Side chains at the interface of a minibinder and a Pseudomonas DUF3077 protein

A lone phenylalanine was the only aromatic residue in the helical site studied on this target, a DUF3077 domain-containing protein from Pseudomonas. Around it lay mostly aliphatic and small polar side chains, with charged ones toward the ends.

Target sequence: MYKVTPNPPNDPNLALDQAQPPSSSLFSVTDDASSEMLIANSYETFSSVTALLLDLSDELTGKQRDVALAIHQLSELSVLLVDKLMARESASTVS

Starting binder, 72 residues: DEEIKERLRRALELLKRIAVVLKRNADDDDDDDDEELLSIFKGNAKLFAYAAKELLGDDFDVDEYIYFIDNI

Binder helix 1 lay across that phenylalanine, target Phe46, while helix 2 ran from target Arg88 to target Lys63. However plausible they seem, all structures and binding effects described here were computed, and none was measured. Each variant carried replacements in the binder and was compared with the reference, the best design so far, which at first was the starting binder.

1. Arg7→Phe/Arg17→Gln/Asn44→Ile was inferior by the score. The two helix 1 arginines had rested against target Leu52 and Leu38, and Asn44 in helix 2 had made a hydrogen bond to target Ser78, which an isoleucine side chain cannot form. The variant could not be placed reliably, so the cause stayed open.

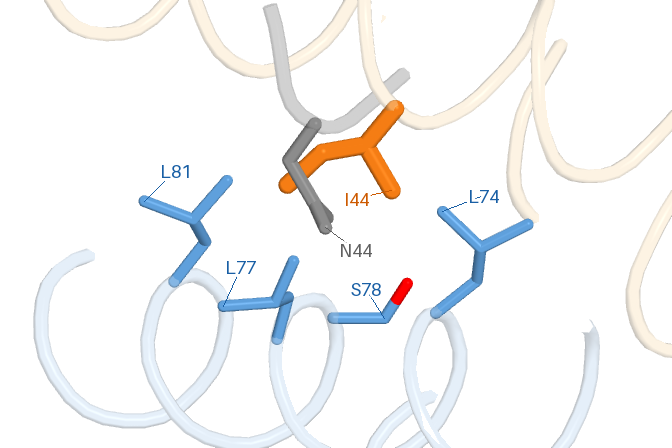
Asn44→Ile beside target Leu74, Leu77, Ser78 and Leu81, with the old side chain gray, the new one orange and target residues blue. Here and below, any dashes link polar atoms that lie close in one sampled model; the text follows the consensus of the predictions, so the two can differ.

2. Glu3→Gln/Ile4→Val/Leu37→His was predicted to be damaging. Glu3 had only grazed the target, but Ile4 had met target Leu52 and Leu53, and binder Leu37 had leaned on target Lys84. A shorter chain at position 4 and a polar ring at 37 may have weakened hydrophobic packing, though no dependable model confirmed this.

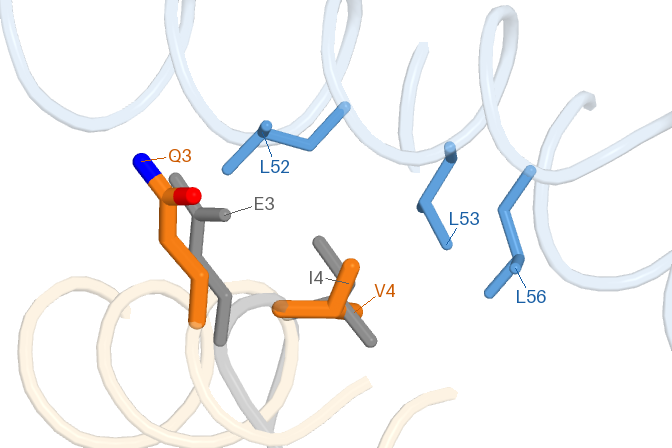
Ile4→Val and Glu3→Gln near target Leu52, Leu53 and Leu56.

3. Leu22→Gly was predicted to be tolerated, leaving the reference unchanged. Removing this helix 1 side chain nearly abolished its contact with target Leu85. Binder Ile18, Val21 and Asn25 gained contacts with target Val82, Met86 and Glu89, respectively, which may have compensated.

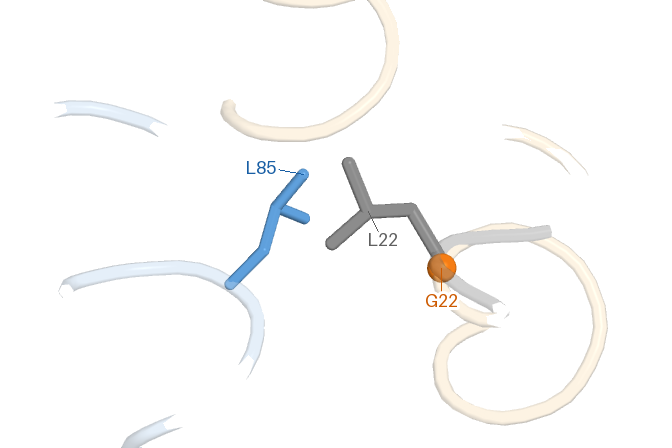
Leu22→Gly beside target Leu85.

4. Leu14→Ala/Ser39→Arg/Asn44→Ile was far inferior by the score. Leu14 had covered target Asn41 and Thr45, whereas binder Ser39 had no steady partner. Trimming position 14 while removing the hydrogen bond at 44 was a possible cause, but the new arrangement was too uncertain to read.

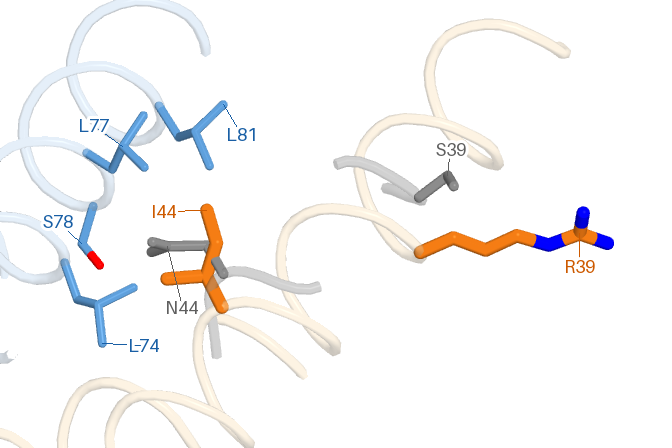
Asn44→Ile and Ser39→Arg, with target Leu74, Leu77, Ser78 and Leu81.

5. For Leu8→Phe/Arg17→Phe/Glu54→Gly, the predicted effect was severely damaging. Leu8 had touched target Ile71, and binder Glu54 had formed a salt bridge with target Lys63. Glycine cannot keep that bridge and tends to destabilize helices, while the new rings needed room. No trustworthy complex emerged to distinguish these explanations.

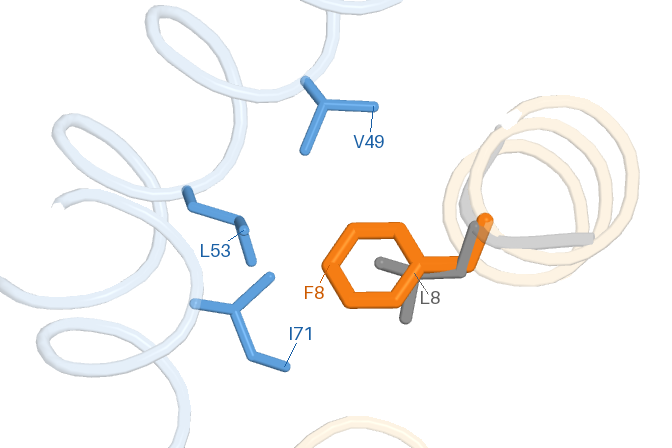
Leu8→Phe near target Val49, Leu53 and Ile71, with the variant laid onto the earlier design's pose.

6. Leu15→Phe was superior by the score and became the reference. The ring, in helix 1, kept the contact with target Phe46 and also reached target Ser78, suggesting that it filled spare room beside an aromatic partner. Binder Asn44 gained a hydrogen bond to the backbone of target Leu74, and binder Phe48 met target Val49, although binder Ile4 left target Leu52.

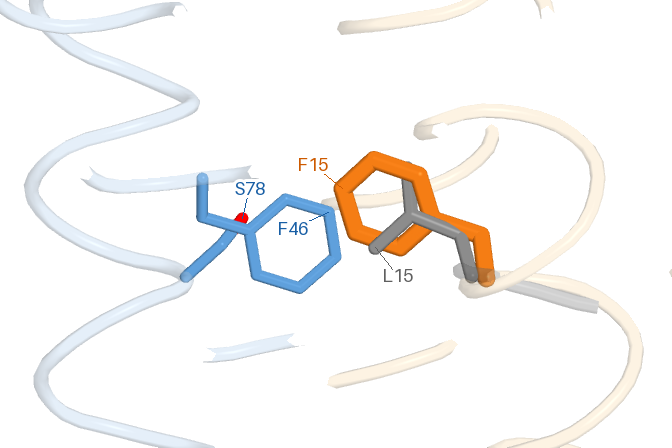
Leu15→Phe beside target Phe46 and Ser78.

7. Leu14→Phe/Ile40→Glu/Ala51→Tyr was predicted to be advantageous, and all three were carried forward. Position 14 extended its reach from target Thr45 to target Leu38, Asn41 and Ser42. In helix 2, Glu40 stayed against target Leu81 and added a salt bridge with target Lys84. Where alanine had touched only target Ile71, Tyr51 also covered target Val67, Ala70 and Leu74. Any of these gains could have contributed.

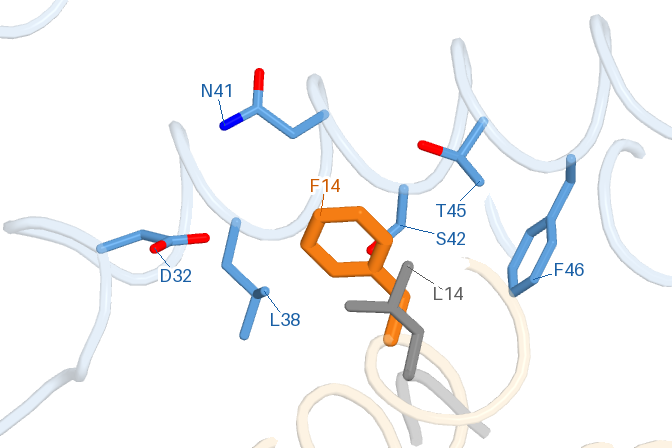
Leu14→Phe among target Leu38, Asn41, Ser42, Thr45 and Phe46.

8. Ile4→Tyr/Arg7→Phe/Ile18→Val/Asn44→Met scored as far inferior. The three helix 1 positions had touched target Leu56, Leu52, Leu38 and Ser42, and methionine could not reproduce the hydrogen bonds of binder Asn44 to target Leu74 and Ser78. With four replacements and no credible placement, none could be singled out.

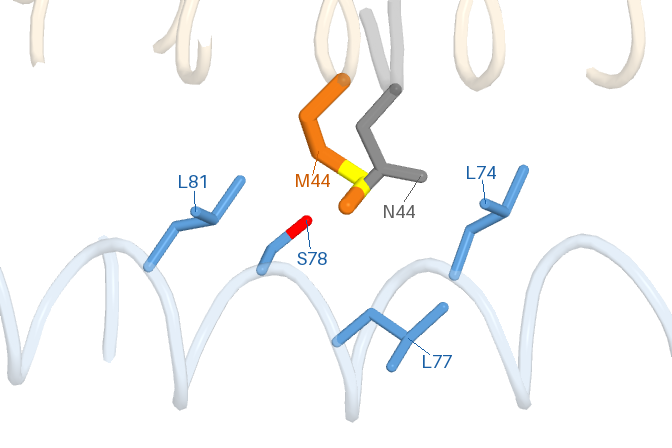
Asn44→Met near target Leu74, Leu77, Ser78 and Leu81.

9. Phe14→Ile/Asp33→Pro left the score about level and was not adopted. Position 14 traded target Leu38 for target Phe46. Pro33, at the start of helix 2, still touched target Arg88, but the salt bridges to it from binder positions 31 and 33 disappeared. Those bridges therefore seemed dispensable in this combination.

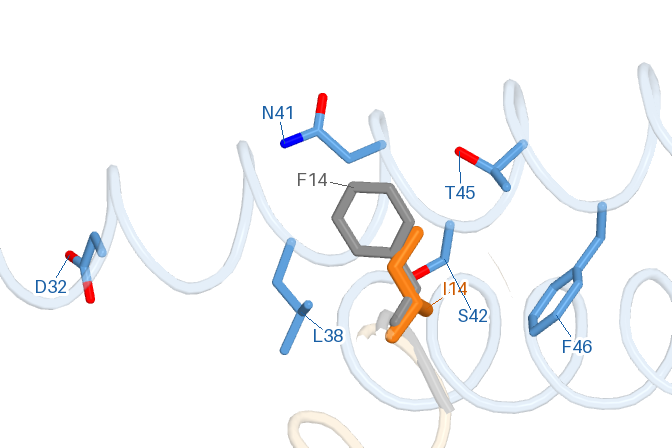
Phe14→Ile among target Leu38, Asn41, Ser42, Thr45 and Phe46.

10. Leu55→Ile was predicted to be strongly damaging. Leucine had spanned target Val67 and Ile71 from helix 2, whereas isoleucine reached only the valine. The two side chains are isomers, so shape was the likely issue: branching nearer the backbone apparently spoiled the fit to this hydrophobic patch.

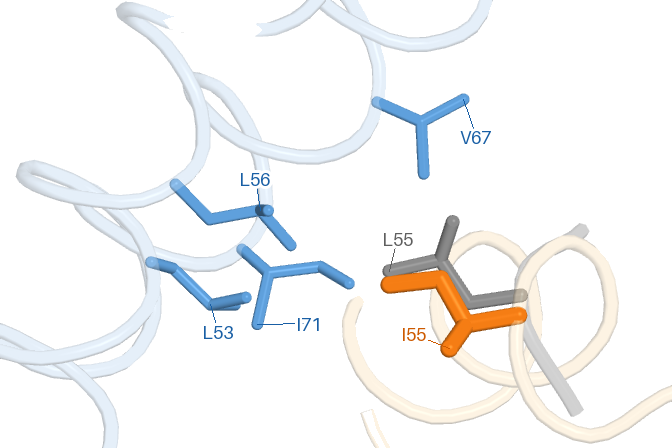
Leu55→Ile beside target Leu53, Leu56, Val67 and Ile71.

11. With Arg7→Lys/Tyr51→Asn, the design was far inferior by the score. Lysine preserved the charge beside target Leu52, but small, polar asparagine was a poor substitute for a ring lying across target Val67, Ala70, Ile71 and Leu74. That made position 51 the likelier cause, although the variant's own contacts could not be established.

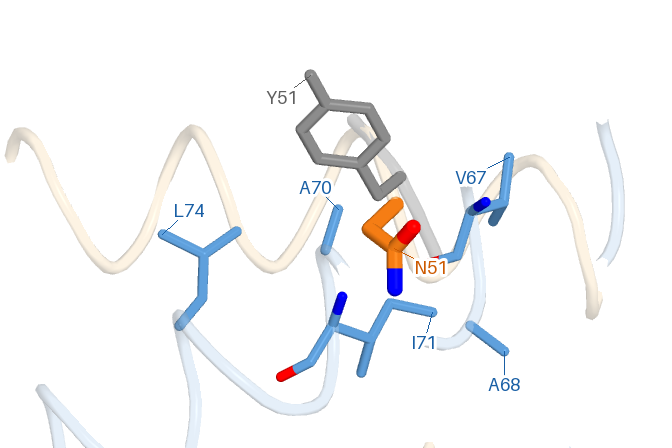
Tyr51→Asn near target Val67, Ala70, Ile71 and Leu74, with the variant superimposed on the earlier design's pose.

12. Tyr51→Ala, a return to the starting residue, was predicted to be damaging. Alanine retained target Ile71 but gave up target Val67, Ala70 and Leu74. This single replacement isolated the value of the tyrosine, which probably lay in its broad coverage of nonpolar surface.

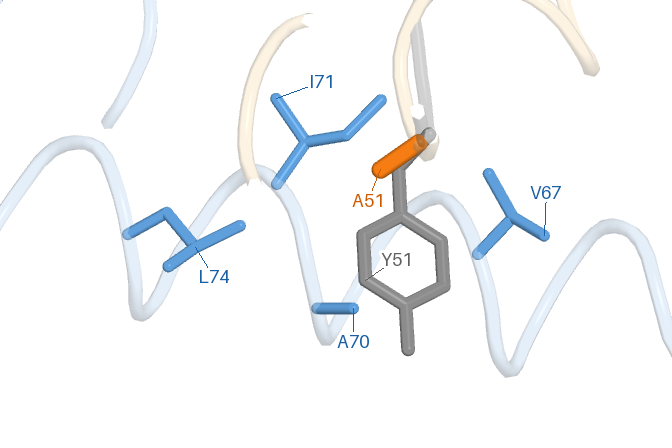
Tyr51→Ala facing target Val67, Ala70, Ile71 and Leu74.

13. Arg7→Glu/Arg17→Gln/Asn25→Arg/Asp33→Glu scored as superior and became the reference. Glu7 stayed against target Leu52, and binder Gln17 kept target Leu38 while losing salt bridges to target Asp31 and Asp32. Binder Arg25 turned a hydrogen bond with target Glu89 into a salt bridge, despite the like charge of nearby target Arg88, with which binder Glu33 paired. The redistributed charges may have suited the surface better overall, but no replacement was tested alone.

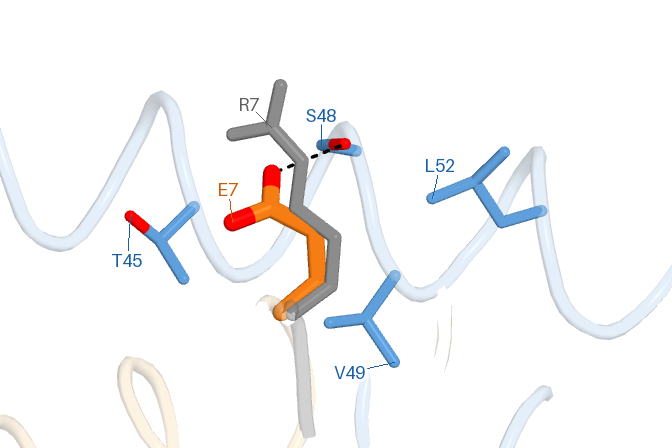
Arg7→Glu near target Thr45, Ser48, Val49 and Leu52.

14. Ile18→Phe was far inferior by the score. The ring kept target Leu38, Ser42 and Leu85 and added target Ile39 and Val82. Elsewhere, binder positions 3 and 7 gained contacts, but positions 4 and 48 lost target Leu56 and Val49, and binder Asn44 lost its bond to the target backbone. The extra bulk may have shifted the binder, enlarging one local contact at the expense of the overall fit.

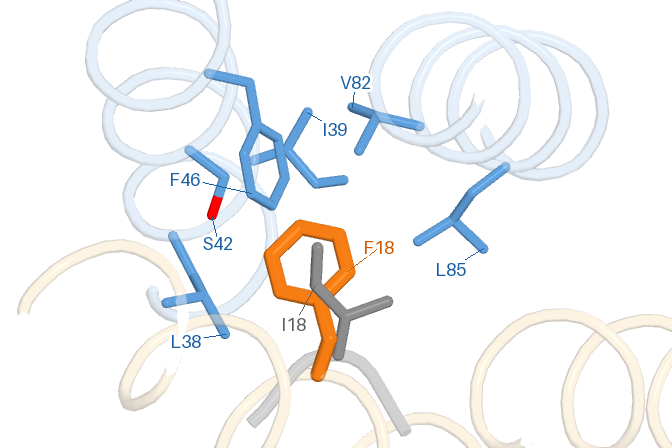
Ile18→Phe among target Leu38, Ile39, Ser42, Phe46, Val82 and Leu85.

15. The prediction for Glu3→Asp/Glu33→Ile/Leu37→Glu was strongly damaging. Asp3 met target Leu52, while binder positions 31 and 33 lost their salt bridges to target Arg88. Binder Glu37 formed its own bridge to that arginine but surrendered target Leu81 and Lys84. Since losing the same two bridges had been tolerated in variant 9, putting a charge at hydrophobic position 37 was the more suspect change.

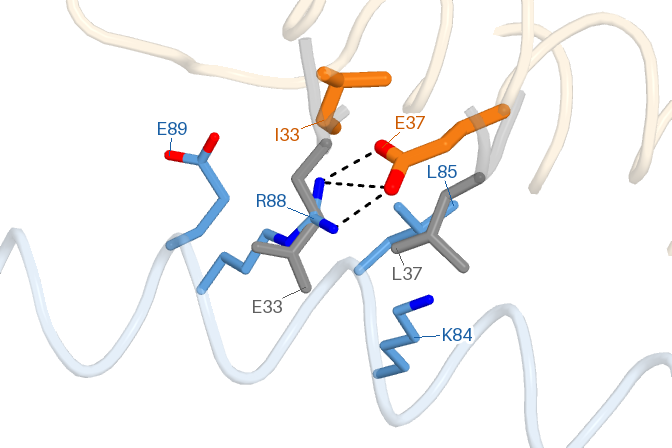
Leu37→Glu and Glu33→Ile near target Lys84, Leu85, Arg88 and Glu89, with the old binder laid onto the new pose.

16. Phe14→Ser/Asn44→Val was predicted to be advantageous, and both entered the reference. Ser14 exchanged the ring's broad coverage for a hydrogen bond to target Ser42 and contact with target Phe46. Binder Val44 gave up two hydrogen bonds and settled against target Leu74 and Leu77. Each small residue plausibly matched the polarity of its neighbours, though their shares were unresolved. Isoleucine and methionine at 44 had come with other replacements, so those setbacks had never established a need for asparagine.

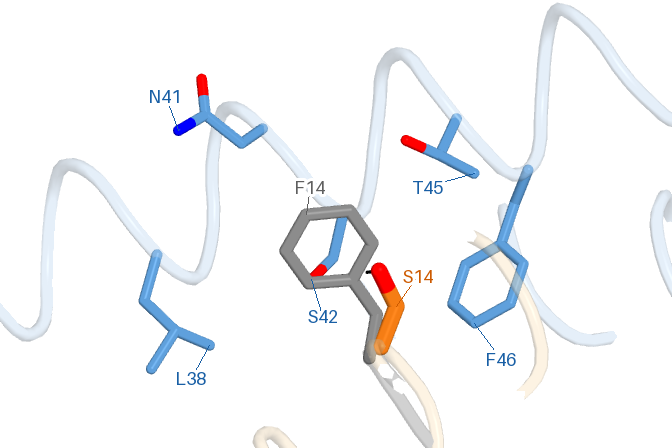
Phe14→Ser among target Leu38, Asn41, Ser42, Thr45 and Phe46.

17. Ser14→Phe/Val21→Tyr/Phe41→Met was predicted to be tolerated, and the reference stood. Phe14 recovered its wider footprint at the cost of the serine's hydrogen bond. Tyr21 reached target Ser35, Leu38 and Leu85 and hydrogen-bonded to target Glu89. Binder Met41 kept target Leu81 but lost target Phe46 and Val82, so gains and losses may have cancelled.

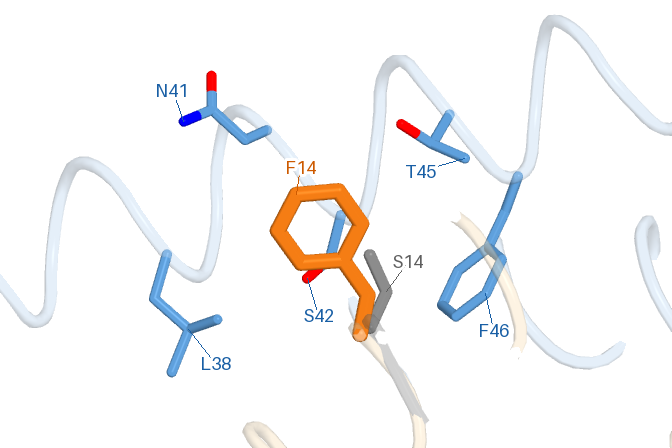
Ser14→Phe among target Leu38, Asn41, Ser42, Thr45 and Phe46.

The best design overall was variant 16, far superior to the start by the score and with a confidently predicted interface. It carried Arg7→Glu/Leu14→Ser/Leu15→Phe/Arg17→Gln/Asn25→Arg/Asp33→Glu/Ile40→Glu/Asn44→Val/Ala51→Tyr.

Final sequence: DEEIKEELRRALESFKQIAVVLKRRADDDDDDEDEELLSEFKGVAKLFAYYAKELLGDDFDVDEYIYFIDNI

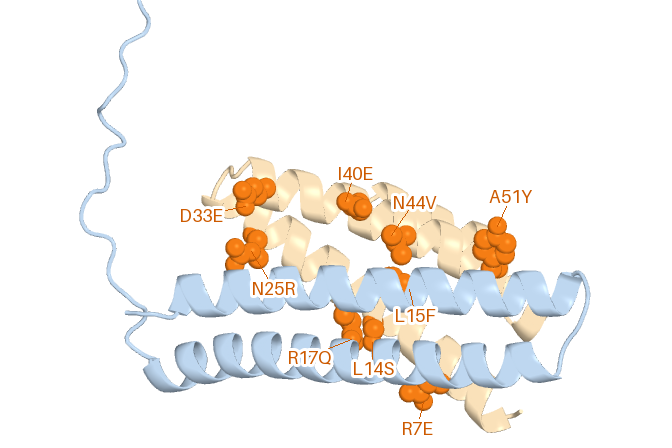
The whole final complex, with the target pale blue, the binder pale orange and side chains that differ from the start as orange spheres.

The predictions favored a closely fitted hydrophobic core. Binder Phe15 against target Phe46, binder Tyr51 across the target patch from Val67 to Leu74, and binder Leu55 on target Val67 and Ile71 each had support from a single replacement, as did isoleucine over phenylalanine at 18. Binder Leu37, Phe41, Val44, Leu47 and Phe48 completed this surface, on less direct evidence.

Around the core, the predictions favored matched polar partners, introduced only in combinations: binder Glu7 with target Ser48, binder Ser14 with target Ser42, and binder Arg25 with target Glu89. Acidic binder residues also remained opposite target Arg88 and Lys63. The changes to avoid, by these predictions, were a bulky ring at 18, isoleucine at 55, a small side chain at 51 and, less certainly, a polar or charged residue at 37.